The target is large ribosomal subunit protein bL25 from Actinomycetota.

Target sequence: MDQVSLRAEPRTDFGTRPSRRARLAGTVPGVVYGRGLDPVAVSVPRRELHAALHTDAGTNALINLEVAGSQNFLTVAREIQRHPVRGDIVHLDFINISLDEKIHAEVGLEFIGVPVGVRVDAGILETIRGSVEVLAFPMDIPSHIPLDVSAMEVGDNLKVSDLAPIDGVEFVDDPDTDLVSVIIPRVVEAAAVEAAVGEAEEGAGAAEAAVDGGAGSAESPDEN

Starting minibinder sequence: GNFYYREGEPLDDFYDRAEREYRRTGDKELLERTFRERFKKVLYDQSDENIQRAVNFFMKQILQ

This is the structural model for those sequences.
């Protein structure tokens, strides 16, 4: 795995105001945690950070952090914190690592296929968690972990224990932690109940006209 | 009292809240414990020495 170089400037100011000023100036505040060394507060250029984290390795990229006036650190990004609406990074931690030591990483899930319950039974795939925590050497961390959802029916869920084993990778999350489920949304469920009641009373498909009860699901029309 | 680290909170925002709480209460032990909780989620080396090193760095900034 190739290392990506990223320049950083040390900073001494902490708090919401200095960090907002840094972000307005095109940098992202962060902290470097060295092995056996005091932390170093830094700012990194937003464009260069974005490029470093949008390689094939994604957010688990190996970053050679070049701190002005200090040593270089081989790091991985942790605690990447993003603005809840805009999505841009507002803070991150850089953790000094050794290629010979296992680290914890958050790895995204890749859902494969379309559940039977979605194709056939008007269900939806509800994502409970989009990623899992793993323990592995930096070079062994995958970019994604595949999870085949194609056999899922309404009412099924898949858990961390359902992930296929990956050589060199240990899943750290509780094996009983849910990842995805297939459910019937409230609107579809209400329509199905209404159709069933109508058909039971009339005994005919004519109840399909009554199943358009979803007309009431529209938003309030004139609240700004 | 229910000052604690909020999951997902940017460090600098947490830092400001921690400093304000300390100025209000003088409770160093709470502040140190809360920073420790934060660093246990971030650092790979969970030894007491390593965690305390990170905690001490931020405590020095606040306690001066």
């Amino acid at each position: 795995m190739d290392q990506v170089s990223l320049r950083a400037e040390p900073r001494t100011d902490f708090g919401t105001r200095p960090s907002r000023r840094a972000r307005l100036a095109g940098t992202v505040p962060g902290v470097v945690y060295g092995r056996g060394l005091d932390p170093v507060a830094v700012s990194v250029p937003r464009r260069e950070l974005h490029a470093a984290l949008h390689t094939d390795a994604g957010t688990n990229a190996l970053i050679n952090l070049e701190v002005a006036g200090s040593q270089n650190f081989l790091t991985v990004a942790r605690e990447i914190q993003r603005h809840p609406v805009r999505g841009d990074i507002v803070h991150l931690d850089f953790i000094n690592i050794s290629l010979d030591e296992k680290i914890h990483a958050e790895v995204g899930l890749e859902f494969i296929g379309v559940p039977v319950g979605v194709r056939v039974d008007a269900g939806i795939l509800e994502t409970i968690r989009g990623s899992v925590e793993v323990l592995a050497f930096p070079m062994d961390i995958p970019s994604h972990i595949p999870l085949d959802v194609s056999a899922m029916e309404v009412g099924d869920n898949l858990k961390v224990s359902d992930l296929a084993p990956i050589d060199g990778v240990e899943f750290v999350d509780d094996p009983d932690t849910d990842l995805v489920s297939v459910i019937i949304p409230r609107v579809v469920e209400a329509a199905a109940v209404e159709a069933a009641v109508g058909e039971a009373e009339e005994g005919a498909g004519a109840a399909e006209a009554a199943v358009d009860g979803g007309a009431g699901s529209a938003e309030s029309p004139d609240e700004n | 009292g229910n000052f604690y680290y909020r999951e997902g909170e940017p460090l600098d925002d947490f830092y400001d809240r921690a400093e304000r709480e300390y100025r209000r209460t003088g409770d160093k032990e709470l502040l140190e414990r809360t920073f420790r909780e934060r660093f246990k989620k971030v650092l790979y080396d969970q030894s007491d020495e390593n965690i305390q090193r990170a905690v001490n760095f931020f405590m020095k900034q606040i306690l001066q």

All structures and changes in binding described here are computed predictions, and none has been measured.

The first step applies D12→Y/N50→R/F58→W to the starting design, and predicted binding is much weaker. Originally, binder D12 forms a salt bridge with target R11 and a hydrogen bond to the backbone of G15, while binder F58 rests against target F14 and V31. Binder N50 only grazes the target's G34–G36 loop. All three replacements are larger, and tyrosine lacks the charge for a salt bridge. The variant cannot be placed reliably on the target, so crowding and the lost charge are only possible explanations.

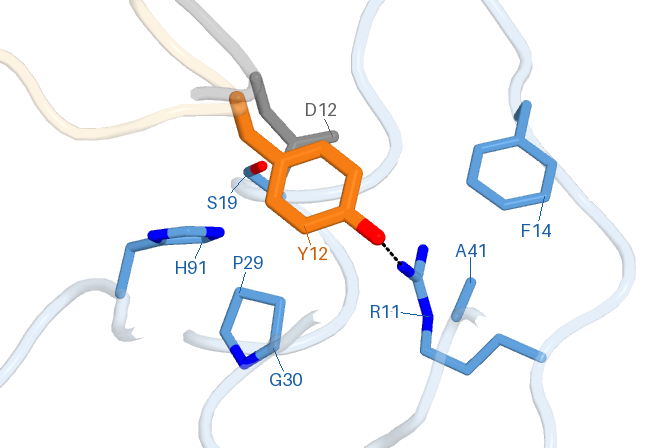
Binder D12→Y near target R11, F14 and S19, with the old side chain in gray, the new one in orange and target residues in blue. In every panel, a dashed line is a polar contact in that particular model; only those that persist from model to model count as bonds in the text.

Y44→L/F58→V is predicted to be harmful. Binder Y44, in the loop between helices 2 and 3, lies against target V76, R78, I95, I97 and I103 and hydrogen-bonds to R78 and the H104 backbone. Leucine has no hydroxyl, and valine at 58 has less reach toward target F14 and V31. No dependable model of the complex emerges, and either substitution could be responsible.

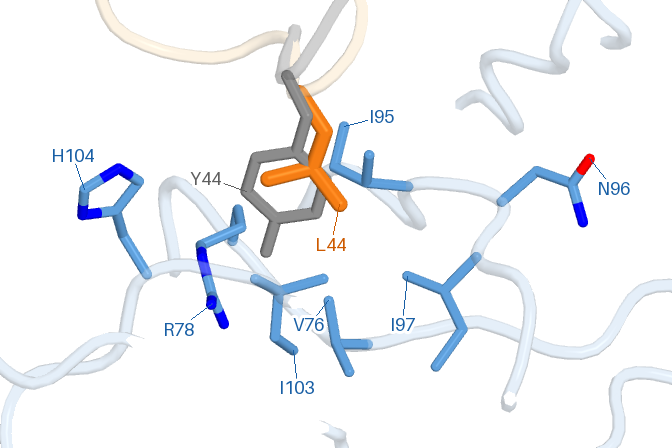
Binder Y44→L beside target V76, R78, I95 and H104.

With F39→P alone, predicted affinity decreases. Binder F39, in helix 2, lays its ring against target Y33. Proline removes that ring and also lacks the backbone NH needed for helical hydrogen bonding. The variant's position on the target is uncertain, and the cost may come from lost packing, a disturbed helix or both.

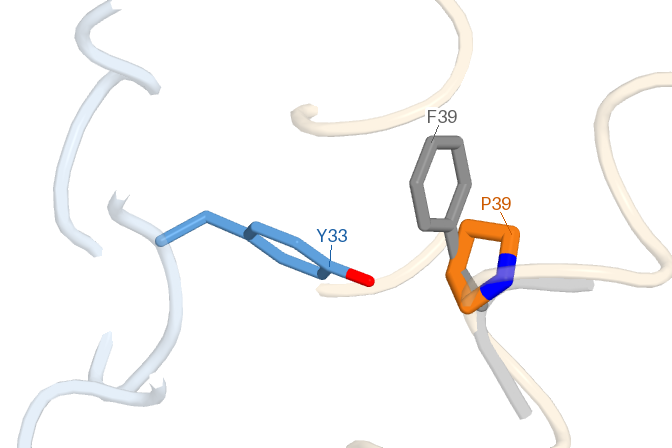
Binder F39→P next to target Y33.

The pair L43→F/F57→L scores below the starting design. Binder L43, just after helix 2, also touches target Y33, while binder F57 in helix 3 contacts target F14 and P39. The substitutions preserve hydrophobic character but exchange shapes, adding a ring at one site and removing one at the other. Shape may therefore matter here, although the modelled arrangement is too uncertain to show where the fit suffers.

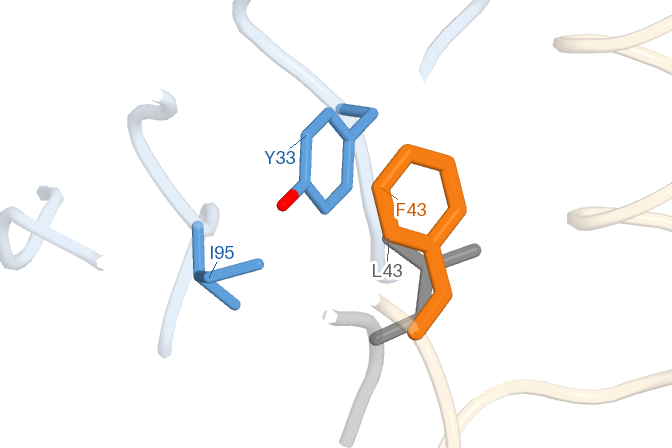
Binder L43→F near target Y33 and I95.

R53→F/F58→Y makes the modelled interaction much weaker. Binder R53 runs along target G36, L37 and D38, where a flexible, positive side chain plausibly suits an acidic loop better than a rigid ring does. Tyrosine at 58 adds a hydroxyl to a side chain that faces nonpolar target F14 and V31. Both could be costly, but there is no trustworthy bound structure to distinguish them.

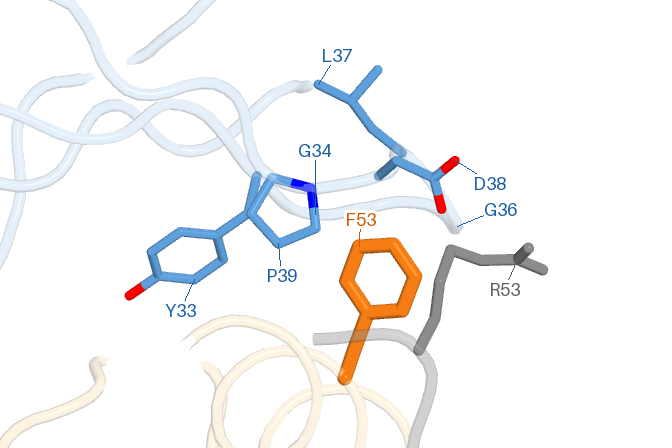
Binder R53→F along target G36, L37 and D38.

For S47→D/N50→S, predicted binding is stronger. Neither serine nor aspartate at binder loop position 47 makes a lasting contact in this model, and S50, in helix 3, merely brushes target G34, R35 and G36. The clearer changes lie elsewhere. Binder P10 now meets target V90, and binder D45 forms a salt bridge with target R78 and leans on H104. Meanwhile binder L11 leaves target V31, and binder Y44 leaves target V76 and I95. The benefit may come from this resettling. Both substitutions are carried into the working design.

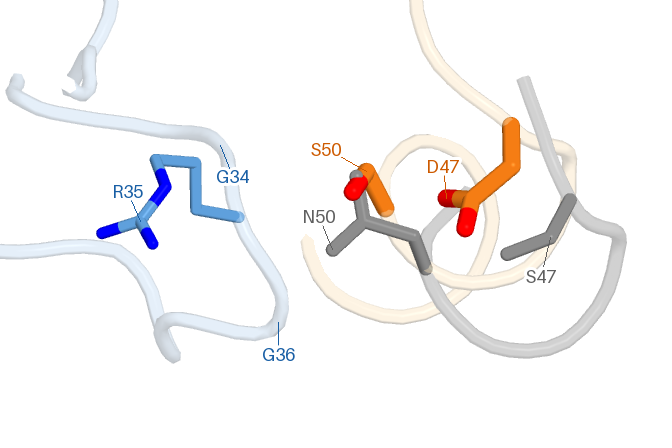
Binder S47→D/N50→S near target G34, R35 and G36.

E21→H is predicted to be harmless, with no clear gain. Position 21 lies in binder helix 1, and neither side chain engages the target consistently, which probably explains why losing the charge matters so little. The working design keeps E21.

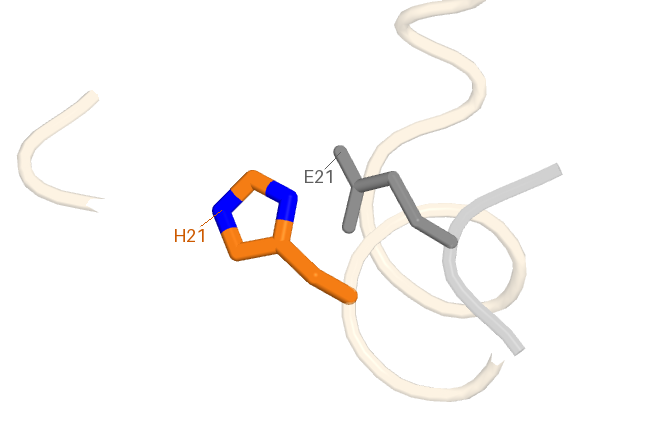
Binder E21→H, with no target residue close enough to be drawn.

After E9→A/L43→I, predicted affinity decreases sharply. Binder E9 uses its backbone to hydrogen-bond to target Q81, whereas A9 hardly reaches that residue. Binder I43 still contacts target Y33, as leucine did. Elsewhere, binder F3 finds target H83 and P84, and binder P10 moves from target V90 to H91, but binder L11 loses H91 and binder R38 loses its salt bridge to target D93. Since alanine retains the backbone atoms, the missing hydrogen bond suggests a displaced loop, which either substitution might cause.

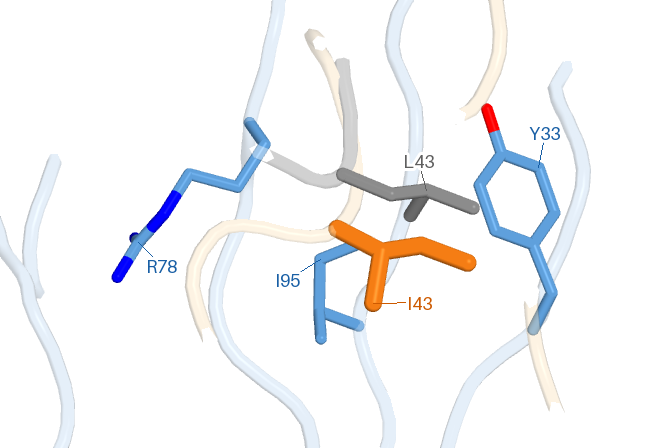
Binder L43→I among target Y33, R78 and I95.

E9→T/K41→L/Y44→A scores about level with the working design. Binder K41 had rested on target E79, and binder Y44 on target R78 and H104, but neither replacement keeps a steady contact. The binder shifts on the target, so that Y5 and the backbones of G8 and T9 hydrogen-bond to target E79, while binder P10 and L11 leave target V90 and H91. The new contacts appear to offset the losses, suggesting that Y44 is dispensable in this arrangement. The substitutions are not retained.

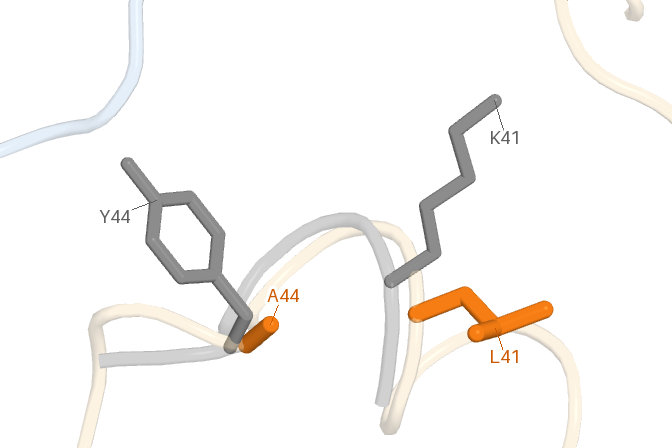
Binder K41→L/Y44→A, with the old binder laid onto the new pose and no target residue near enough to be drawn.

The modelled interaction gets weaker with E9→K/D13→E/Q61→F. Binder K9 loses the backbone bond to target Q81, and the longer E13 only skims target T16, to which D13 was hydrogen-bonded. Binder F61, in helix 3, keeps the contact with target F14 and adds T12. Binder D12 also changes its salt-bridge partner from target R11 to R23, and the bridge from binder R38 to target D93 disappears. The added aromatic packing seems insufficient to repay the polar losses.

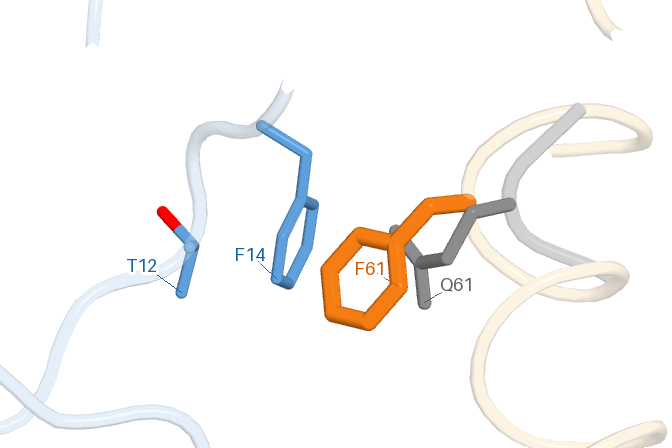
Binder Q61→F beside target T12 and F14.

The single substitution Q46→A is predicted to be harmful. Binder Q46, in the loop before helix 3, makes only glancing contact with target G34, R35 and I95. Alanine loses even that, and the backbone of binder V42 no longer hydrogen-bonds to target R78. A longer side chain at 46 may help seat this part of the binder.

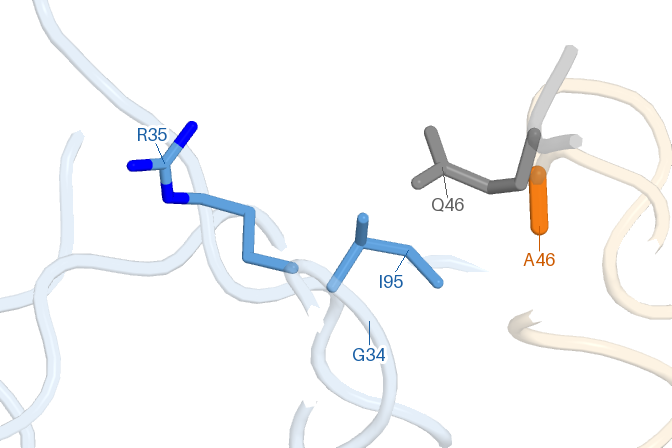
Binder Q46→A near target G34, R35 and I95.

L11→H/K41→I/D45→A scores far below the working design. Binder L11, at the start of helix 1, contacts target H91, and histidine makes that position more polar. Isoleucine removes the positive charge of binder K41 beside target E79. Alanine cannot form the salt bridge between binder D45 and target R78, and D45 also hydrogen-bonds to the target H104 backbone. The resulting complex is too uncertain to apportion the loss.

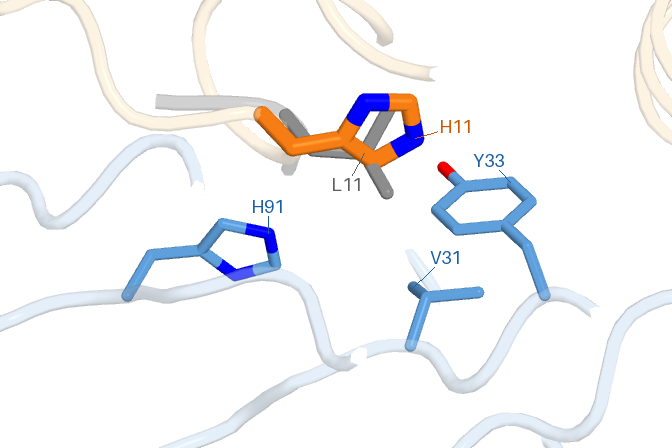
Binder L11→H near target V31, Y33 and H91.

With P10→L/L11→F/K40→R, predicted affinity increases. Binder L10 keeps proline's contact with target V90 and extends to Q81. Binder F11 stays against target H91 and gains a backbone hydrogen bond to Q81. Position 40, in helix 2, makes no persistent contact with either side chain. Binder D12 trades its bonds to target R11 and G15 for a salt bridge with R23 and a hydrogen bond to S19, and binder F58 gains target Y33. Fuller nonpolar packing at 10 and 11 is a plausible source of the gain, though no substitution is isolated. All three join the working design.

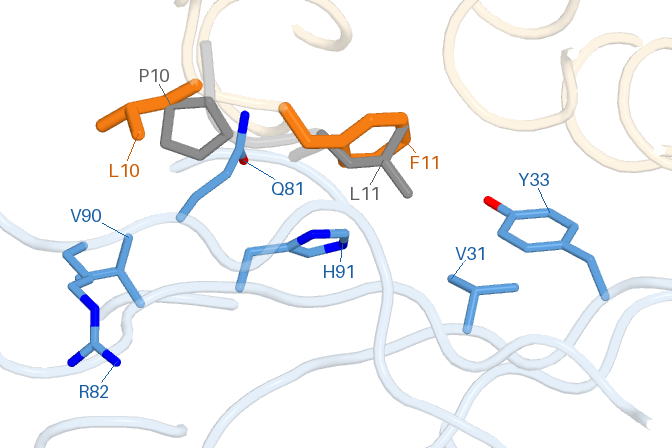
Binder P10→L/L11→F beside target Q81, V90 and H91.

Predicted binding is much weaker for L10→S/Q61→E. The small, polar binder S10 touches target H91 but gives up Q81 and V90. Binder F11 gains target V31 yet loses its backbone bond to Q81, and binder D12 returns from target S19 and R23 to R11 and G15. At 61, glutamate scarcely meets target F14, perhaps because a charge is less welcome beside that ring than a neutral amide. Both sites lose packing, so either may contribute.

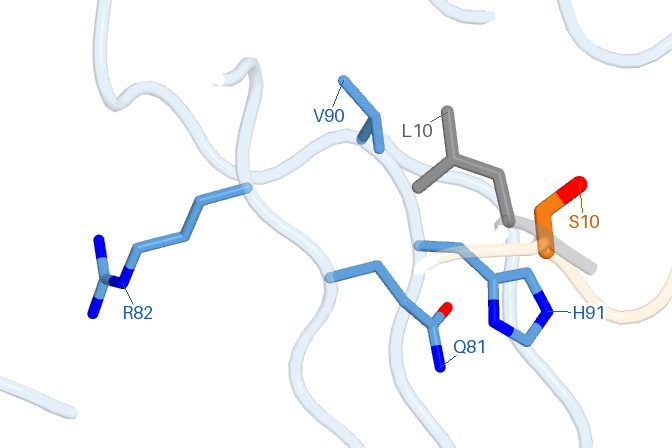
Binder L10→S near target Q81, V90 and H91.

D16→L on its own weakens the modelled interaction. Binder D16, in helix 1, sits against target G15 and accepts hydrogen bonds from both the backbone and the side chain of T16. Leucine is similar in shape, but its side chain cannot hydrogen-bond and only brushes T16. This part of the target appears to need a polar acceptor.

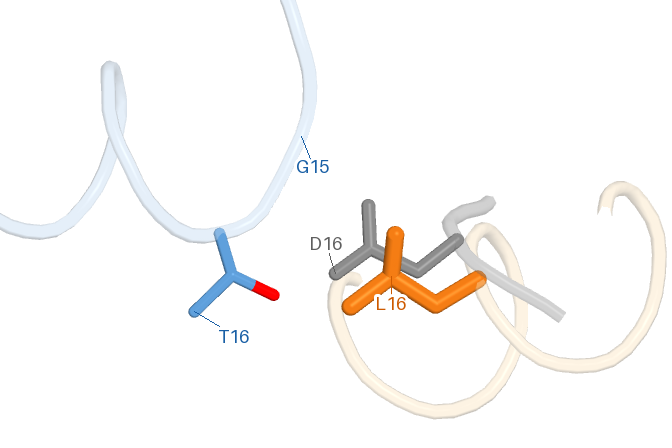
Binder D16→L next to target G15 and T16.

Q46→L is predicted to be helpful. In the working design, binder Q46 now hydrogen-bonds to the backbone of target R35, and leucine exchanges this for packing against G34. Binder S50 gains a hydrogen bond to the G34 backbone, binder R53 meets target L37, and binder F58 meets target V31. These gains apparently outweigh the loss of binder R38 and V42 contacts with target D93 and R78. Together with the alanine result, this suggests that position 46 benefits from enough bulk to reach the target loop and need not be polar. L46 is carried forward.

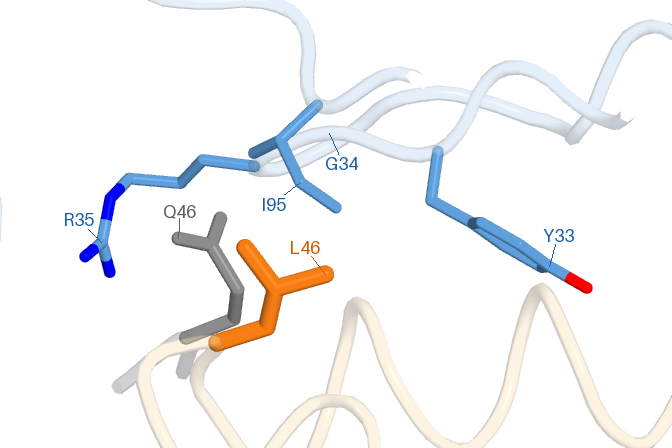
Binder Q46→L among target Y33, G34, R35 and I95.

E9→R/D45→F/F57→Y leaves predicted affinity about unchanged. Binder R9 loses the backbone bond to target Q81. Binder F45 gives up the salt bridge to target R78 but lies against I95 and H104, which may compensate. Binder Y57 contacts target F14 and P39 just as phenylalanine did, while binder S50 loses its bond to target G34. With no net gain, the substitutions are left out.

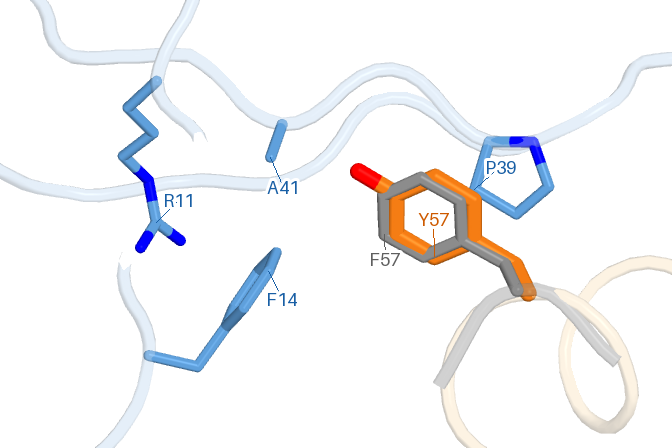
Binder F57→Y near target F14 and P39.

The best design overall is thus the one completed by Q46→L. It carries P10→L/L11→F/K40→R/Q46→L/S47→D/N50→S, its interface is modelled with confidence, and its predicted binding is much stronger than that of the starting design.

Final sequence: GNFYYREGELFDDFYDRAEREYRRTGDKELLERTFRERFRKVLYDLDDESIQRAVNFFMKQILQ

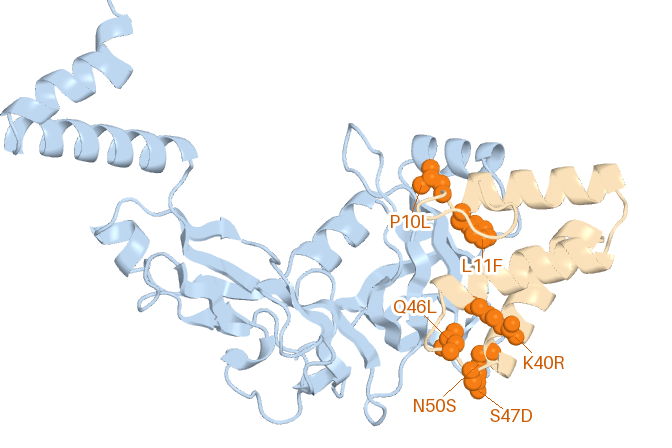
The final complex, with the target in pale blue, the binder in pale orange and side chains that differ from the start as orange spheres.

Against this target, the predictions favor a binder that covers the nonpolar surface around F14, V31 and Y33. Binder F39, L43 and A54 meet Y33, binder Y15, F57 and Q61 meet F14, and binder F58 reaches all three. An aromatic ring at 57 and phenylalanine at 58 are the safer choices, although neither position was changed alone. Large hydrophobic side chains are favored at binder positions 10 and 11, against target Q81, V90 and H91, and leucine at 46, against target G34.

Around that packing, the predictions favor matched polar groups. Binder D12, D13 and D16 engage target T16, S19 and R23, with the clearest evidence for D16. In the final model, binder D45 pairs with target R78, binder D47 with target R35, and binder R53 with target D38, while the small S50 hydrogen-bonds to the backbones of target G34 and G36. The charge at 45 may be replaceable by aromatic packing.

The substitutions most clearly disfavored are proline at 39, leucine at 16 and alanine at 46. Polar side chains at 10 or 11 and a negative charge at 61 are also best avoided, with less certainty, because each was tried only alongside other changes.